# Mutating a minibinder against a Nocardioides NIPSNAP family protein

The target is a NIPSNAP family protein from Nocardioides sp. HM61.

Target sequence: MITCVIDYTIDPAKTADFERFAAEWIRLVNEHGGQHHGYFLPAEGASDRALALFTFPSLARYEEFRALFGEHPEFIAADRIRDESGCVVRYERTFMRPVFAGDSPTA

Starting binder sequence: GAEDRNELAALAMLLLDSAVNPRDSPEAQEAFLRREVRAYARRRGVRLSDEDVREIVADGRARYERIKGKPGP

All structures and effects on binding described here are computed by a predictive model, not measured.

## 1. Ala10 to Glu, Arg44 to Phe

Ala10, in the binder's first helix, rests against target Leu59 and Glu63, while Arg44, in the second, has no lasting contact with the target. It would seem that the mutations leave predicted affinity lower, so the starting design remains the running best. The variant cannot be placed reliably on the target. A new carboxylate beside target Glu63 may be repelled, though Phe44 could also contribute.

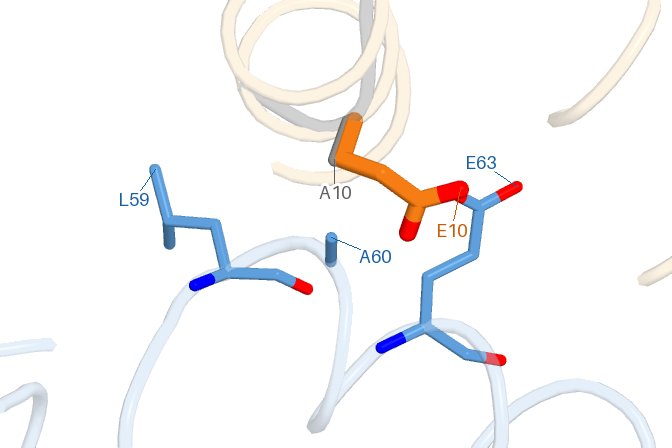
Ala10 to Glu, laid onto the earlier design's pose near target Leu59, Ala60 and Glu63, with the old side chain gray, the new one orange and target residues blue. Here and below, any dashes link polar atoms that lie close in one sampled model; some don't hold up in repeat predictions, and the text doesn't count them.

## 2. Leu14 to Phe, Lys70 to His

The binder's Leu14 lies against a hydrophobic patch formed by target Leu59, Tyr62 and Phe95. Lys70, in the binder's tail loop, touches target Phe69 and Gly70, forms a salt bridge with Glu71 and hydrogen-bonds through its backbone to Arg66. With these mutations, the binder is expected to bind less tightly. Its position becomes uncertain. Phenylalanine may be too bulky for the patch, but histidine's effect cannot be separated out.

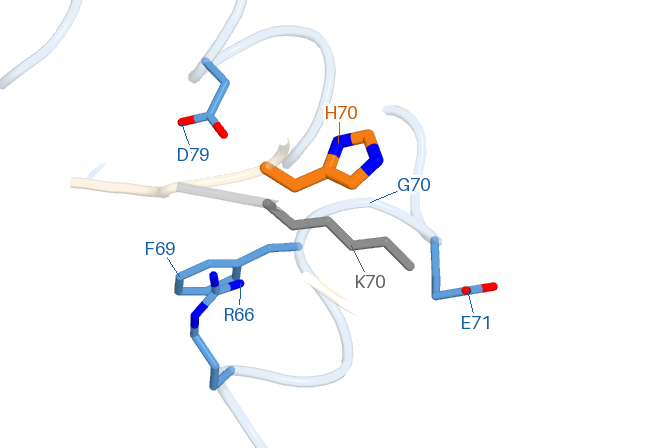
Lys70 to His, with target Arg66, Phe69, Gly70, Glu71 and Asp79.

## 3. Glu7 to Leu, Asp17 to Glu

Both mutations fall in the binder's first helix. Glu7 touches target Ser58 and Leu59 and hydrogen-bonds to the backbone of Leu59 and Ala60, while Asp17 forms a salt bridge with target Arg66. The predicted outcome for binding is a decline. No dependable binding mode emerges. Leucine's side chain cannot accept hydrogen bonds, and the longer glutamate may misplace its charge.

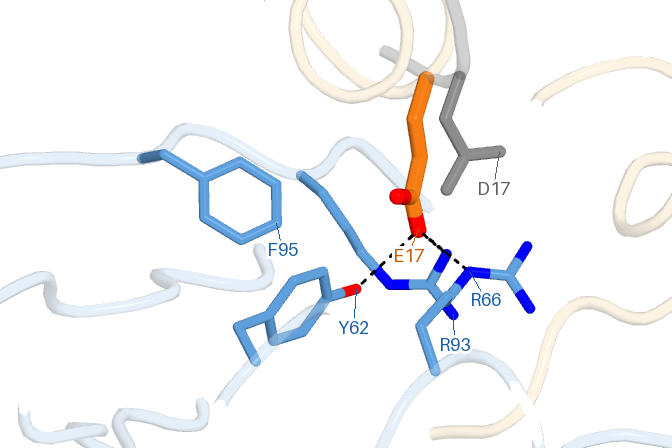
Asp17 to Glu, with target Tyr62, Arg66, Arg93 and Phe95.

## 4. Leu14 to Lys, Gly72 to Ala

The binder's Leu14 covers the hydrophobic patch, and the backbone of its Gly72, in the tail, hydrogen-bonds to target Asp79 and Arg82. If these mutations go ahead, the running best is predicted to be much the better binder. The model finds no convincing arrangement. Burying lysine's charge is probably costly, and even a methyl group might disturb the tail.

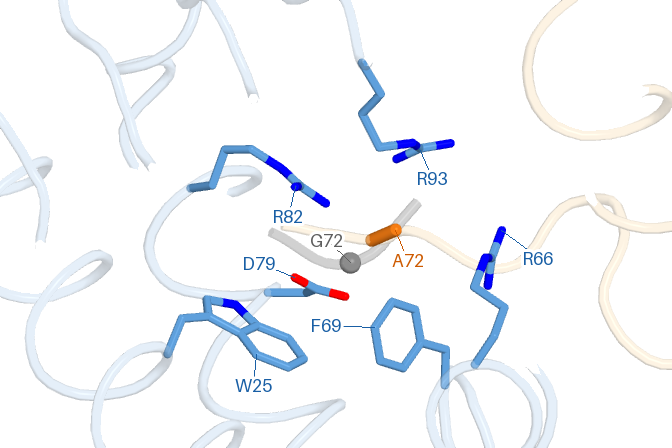
Gly72 to Ala, with target Trp25, Arg66, Phe69, Asp79, Arg82 and Arg93.

## 5. Glu7 to Ala, Ile67 to Val

The binder's Glu7 hydrogen-bonds to the target backbone, while its Ile67, in the tail, leans on target Arg66 and bonds to it through the main chain. Relative to the running best, shortening both makes a poorer predicted binder. The complex is poorly defined. Alanine, like leucine, lacks a carboxylate, which may matter more than valine's missing carbon.

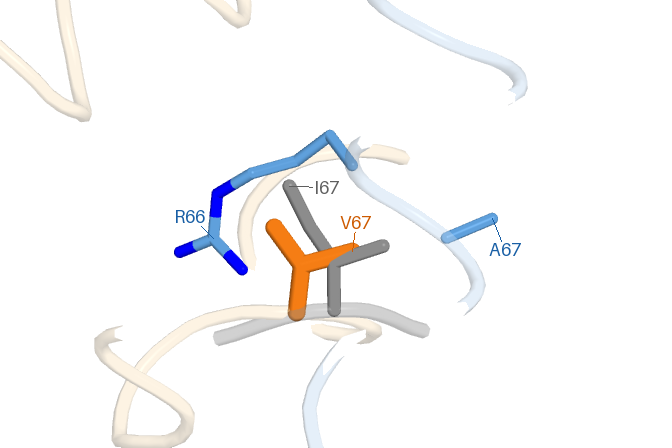
Ile67 to Val, with target Arg66 and Ala67.

## 6. Met13 to Leu, Leu14 to Ile

In the binder's first helix, Met13 touches target Glu63 and Leu14 meets target Leu59, Tyr62 and Phe95. Binding-wise, the variant is predicted to be greatly improved, and it becomes the running best. Leu13 and Ile14 touch the same residues as their predecessors, so the contacts do not explain the gain. A closer fit of either side chain is possible.

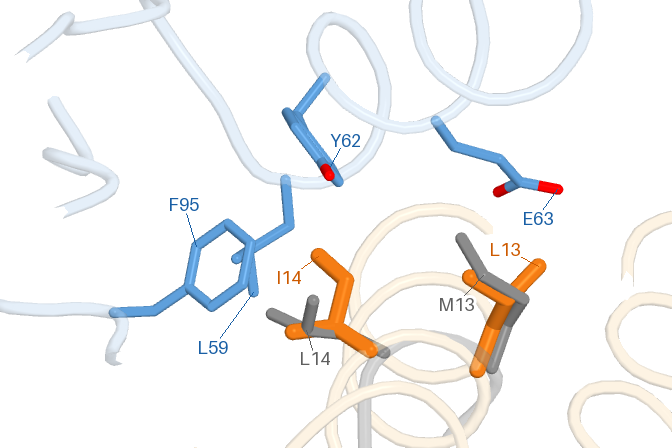
Met13 to Leu and Leu14 to Ile, with target Leu59, Tyr62, Glu63 and Phe95.

## 7. Asn6 to Phe, Gly72 to Tyr

Asn6, in the binder's first helix, only grazes target Ala60, whereas the backbone of binder Gly72 engages target Asp79 and Arg82. It would seem that these mutations leave predicted affinity far lower. The variant has no trustworthy placement. Together with the Ala72 result, this suggests little room for a side chain there, although neither mutation is tested alone.

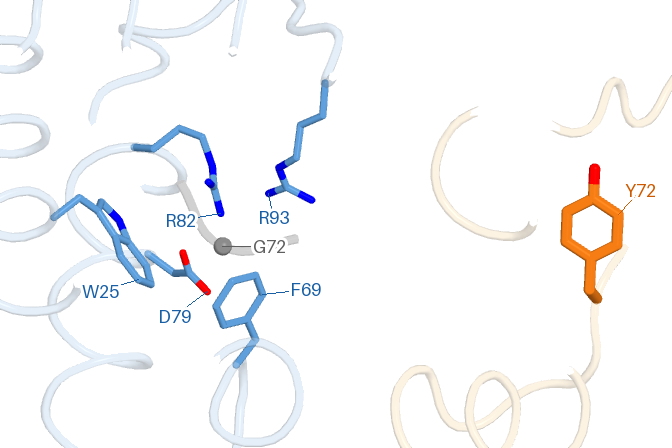
Gly72 to Tyr, laid onto the earlier design's pose near target Trp25, Phe69, Asp79, Arg82 and Arg93.

## 8. Glu7 to Asp, Asp17 to Tyr

The binder's Glu7 reaches the backbone of target Leu59 and Ala60, and its Asp17 pairs with target Arg66. With these mutations, the binder is expected to bind much less tightly. How it would sit is unclear. Aspartate keeps the charge at position 7 but may be too short, while tyrosine cannot form the salt bridge.

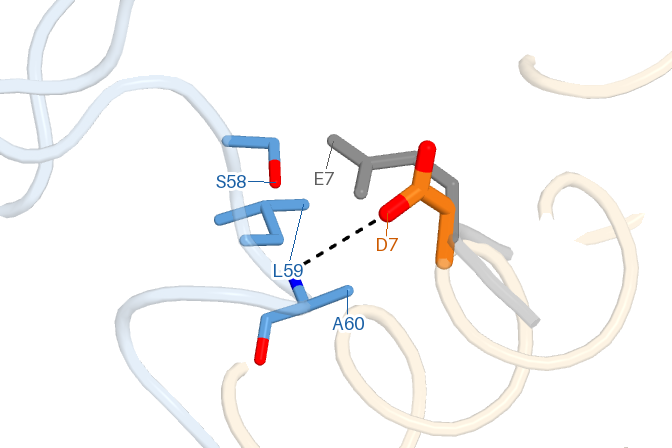
Glu7 to Asp, with target Ser58, Leu59 and Ala60.

## 9. Asp17 to Asn, Pro71 to Ala

Here the binder exchanges Asp17, the partner of target Arg66, and the tail's Pro71, which nestles against target Arg82 and Tyr91 and makes a backbone hydrogen bond to Arg93. The predicted outcome for binding is a steep decline. The model settles on no clear complex. Asparagine keeps aspartate's shape without its charge, and alanine probably loosens the tail.

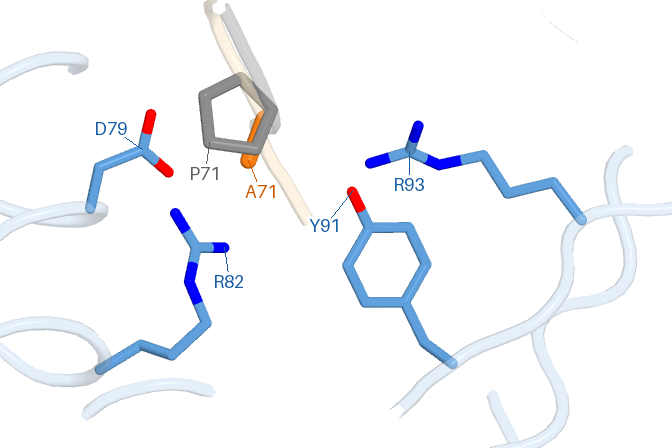
Pro71 to Ala, with target Asp79, Arg82, Tyr91 and Arg93.

## 10. Ile14 to Val, Asp17 to Ser

The binder's Ile14 occupies the hydrophobic patch, one helical turn from Asp17 and its salt bridge to target Arg66. If both are trimmed, the running best is predicted to remain the better binder by a wide margin. Val14 retains the same neighbours, but Ser17 makes no steady contact. Binder Ala10 also loses target Glu63, and binder Ile67 its hydrogen bond to target Arg66. The missing salt bridge is a likely cause, perhaps alongside a looser fit of valine.

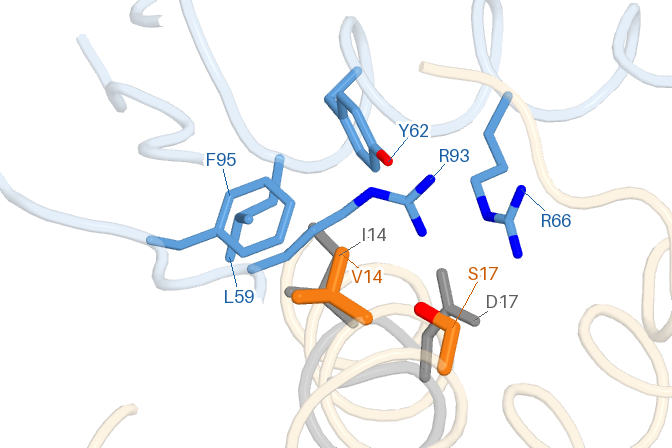
Ile14 to Val and Asp17 to Ser, with target Leu59, Tyr62, Arg66, Arg93 and Phe95.

## 11. Asp17 to Pro, Lys70 to Asn

The binder's Asp17 and Lys70 form salt bridges with target Arg66 and Glu71, respectively. Relative to the running best, these mutations make a far poorer predicted binder. Its orientation is unresolved. Both charges are gone, and proline, which lacks a backbone amide hydrogen, may also distort the first helix.

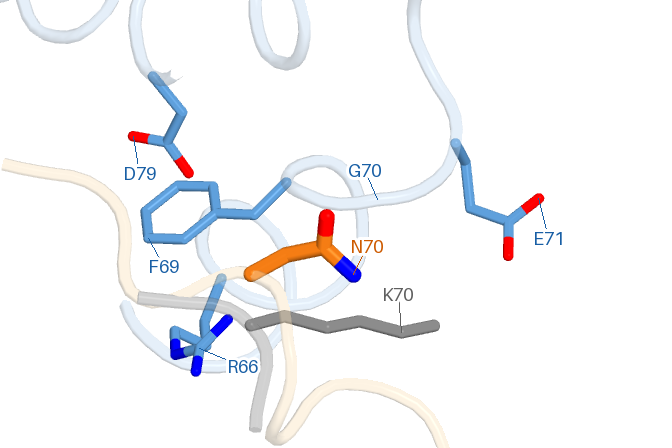
Lys70 to Asn, with target Arg66, Phe69, Gly70, Glu71 and Asp79.

## 12. Ser18 to Asp, Lys70 to Asp

Ser18, in the binder's first helix, touches target Phe95, while binder Lys70 lies along target Phe69 and Gly70 and pairs with Glu71. Binding-wise, the variant is predicted to be greatly improved, and both mutations join Leu13 and Ile14 in the running best.

Asp18 forms a salt bridge with target Arg93, and binder Asp17 lies closer against target Arg66. Asp70 still touches target Phe69 and Gly70, but gives up the salt bridge and approaches the like charge of target Asp79. Binder Lys68 now supplies the backbone hydrogen bond to target Arg66. The new pairing with Arg93 is a plausible source of the gain, though the rearranged tail may share the credit.

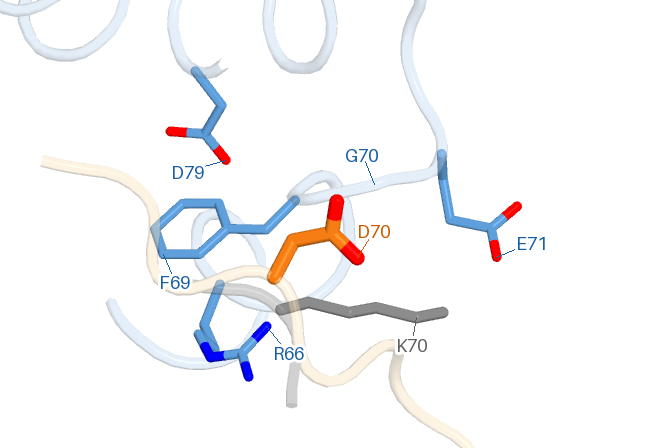
Lys70 to Asp, with target Arg66, Phe69, Gly70, Glu71 and Asp79.

## 13. Asp18 to Gln, Arg63 to Lys

The binder's Asp18 pairs with target Arg93, and Arg63, in its third helix, with target Glu63. It would seem that these mutations leave predicted affinity far lower. Gln18 touches target Arg93 and Phe95 and hydrogen-bonds to the Arg93 backbone, while Lys63 touches target Glu63 without a salt bridge. Several other contacts lapse. Apparently, touching these charged residues does not compensate for losing the ion pairs.

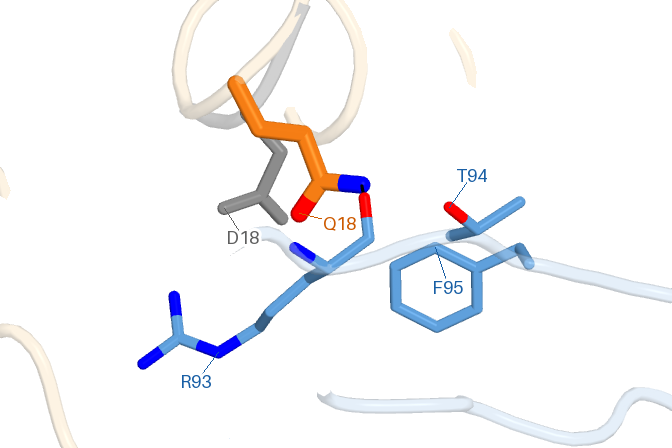
Asp18 to Gln, with target Arg93, Thr94 and Phe95.

## 14. Asp18 to Gln, Pro71 to Glu

The binder's Asp18 is again exchanged, now with Pro71, which rests against target Arg82 and Tyr91. With these mutations, the binder is expected to bind much less tightly. Glu71 gains a salt bridge to target Arg82, but leaves Tyr91 and sits near the negative Asp83. Neither Gln18 nor binder Asp17 forms a salt bridge with target Arg93, as both aspartates do in the running best. The two Gln18 variants point toward a need for negative charge here.

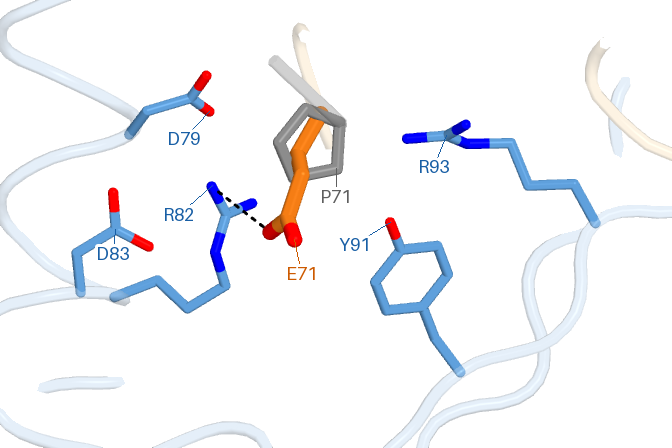
Pro71 to Glu, with target Asp79, Arg82, Asp83, Tyr91 and Arg93.

## 15. Leu13 to Arg, Pro71 to Phe

Two nonpolar binder residues change: Leu13, beside target Glu63, and Pro71, beside target Arg82 and Tyr91. The predicted outcome for binding is a decline. Arg13 forms a salt bridge with target Glu63 but also approaches the positive Arg66, and binder Asp17 loses its pairing with target Arg93. Phe71 shifts to target Phe69 and Gly70. Repulsion, or the loss of proline's contacts, may outweigh the added salt bridge.

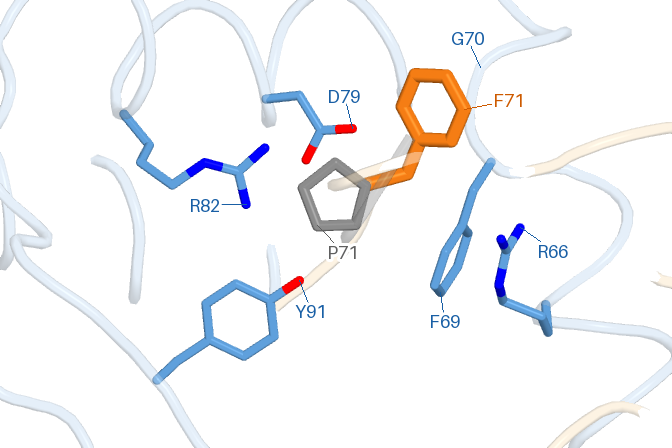
Pro71 to Phe, with target Arg66, Phe69, Gly70, Asp79, Arg82 and Tyr91.

## 16. Ile67 to Arg, Asp70 to Glu

In the binder's tail, Ile67 touches target Arg66 and Ala67, and Asp70 touches target Phe69 and Gly70. If these mutations go ahead, the running best is predicted to be much the better binder. Glu70 keeps those neighbours, but Arg67 brings positive charge against target Arg66, and binder Asp17 loses its salt bridge to target Arg93. Repulsion between the adjacent arginines is a likely contributor.

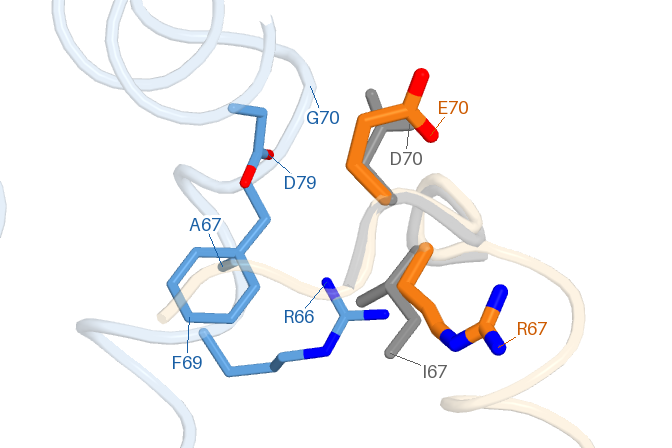
Ile67 to Arg and Asp70 to Glu, with target Arg66, Ala67, Phe69, Gly70 and Asp79.

## 17. Pro71 to Val, Pro73 to Leu

The binder's Pro71 meets target Arg82 and Tyr91, while its terminal Pro73 sits in a pocket of target Ile6, Trp25, Phe54 and Phe69. Relative to the running best, these mutations make a poorer predicted binder. Both replacements preserve those contacts, and Leu73 adds target Phe65, but binder Lys68 loses its hold on target Arg66, Gly70 and Glu71. The prolines' rigidity may matter more than extra hydrophobic contact.

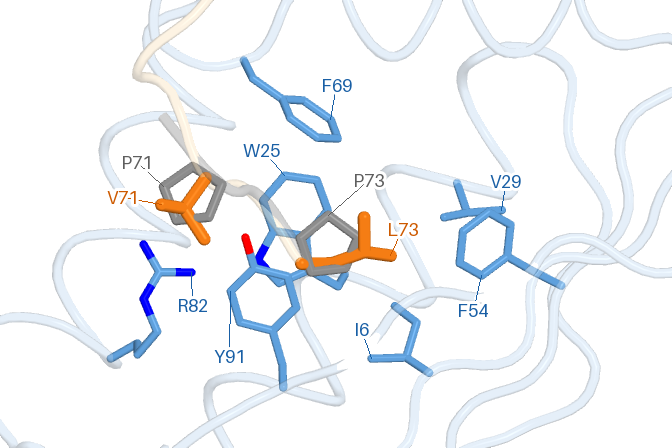
Pro71 to Val and Pro73 to Leu, with target Ile6, Trp25, Val29, Phe54, Phe69, Arg82 and Tyr91.

## 18. Tyr40 to Phe, Asp70 to Lys

Tyr40, in the binder's second helix, touches target Leu59, and binder Asp70, beside target Phe69 and Gly70, reverts to its starting identity. Binding-wise, the variant is predicted to be impaired. Phe40 keeps its contact. Lys70 regains the backbone hydrogen bond to target Arg66, which binder Lys68 loses, but not the salt bridge to target Glu71. Aspartate may favor a better tail arrangement, although tyrosine's missing hydroxyl could also count.

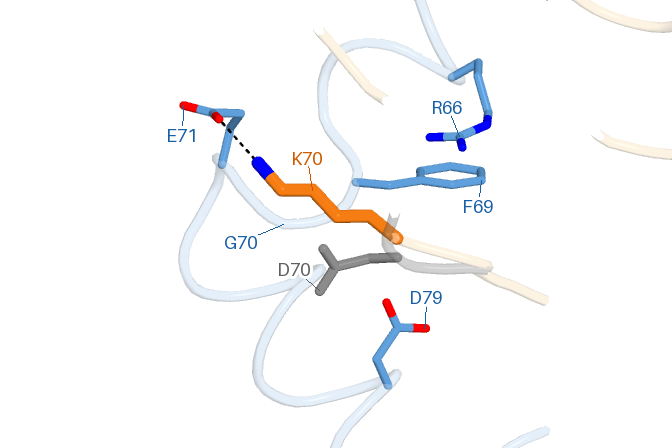
Asp70 to Lys, with target Arg66, Phe69, Gly70, Glu71 and Asp79.

## What this target wants from a binder

The best design overall is variant 12, carrying Met13 to Leu, Leu14 to Ile, Ser18 to Asp and Lys70 to Asp. It has a confidently modelled interface and is predicted to bind far better than the starting design.

Final binder sequence: GAEDRNELAALALILLDDAVNPRDSPEAQEAFLRREVRAYARRRGVRLSDEDVREIVADGRARYERIKGDPGP

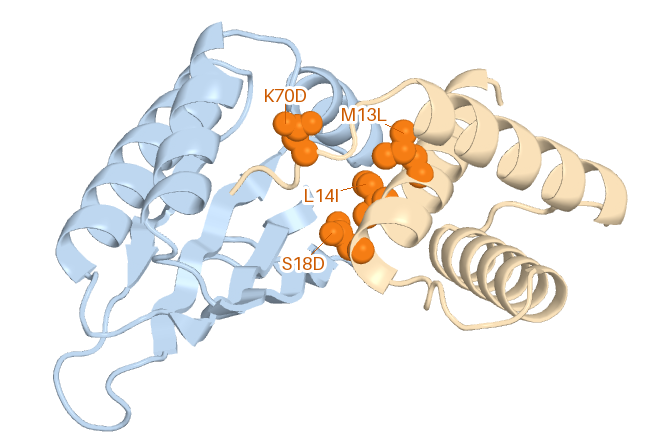
The final complex, with the target pale blue, the binder pale orange and side chains that differ from the start as orange spheres.

Because the mutations come in pairs, preferences at single positions remain inferences. Along the binder's first helix, the predictions favor Glu7 for reaching the target backbone, a small Ala10, and medium-sized aliphatic residues at 13 and 14, with Ile14 covering target Leu59, Tyr62 and Phe95. They favor aspartates at 17 and 18, facing target Arg66 and Arg93. From the other helices, binder Tyr40 meets target Leu59 and binder Arg63 pairs with target Glu63.

In the tail, they favor nonpolar Ile67, Lys68 paired with target Glu71, and Asp70 despite the nearby target Asp79. The closing Pro71, Gly72 and Pro73 provide backbone hydrogen bonds to target Asp79, Arg82 and Arg93 and seat the last ring in a largely aromatic pocket.

The predictions discourage charge or aromatic bulk at binder position 14, replacing Glu7, Asp17 or Asp18, placing arginine beside target Arg66, adding a side chain at 72, and trading the tail's prolines for more flexible residues.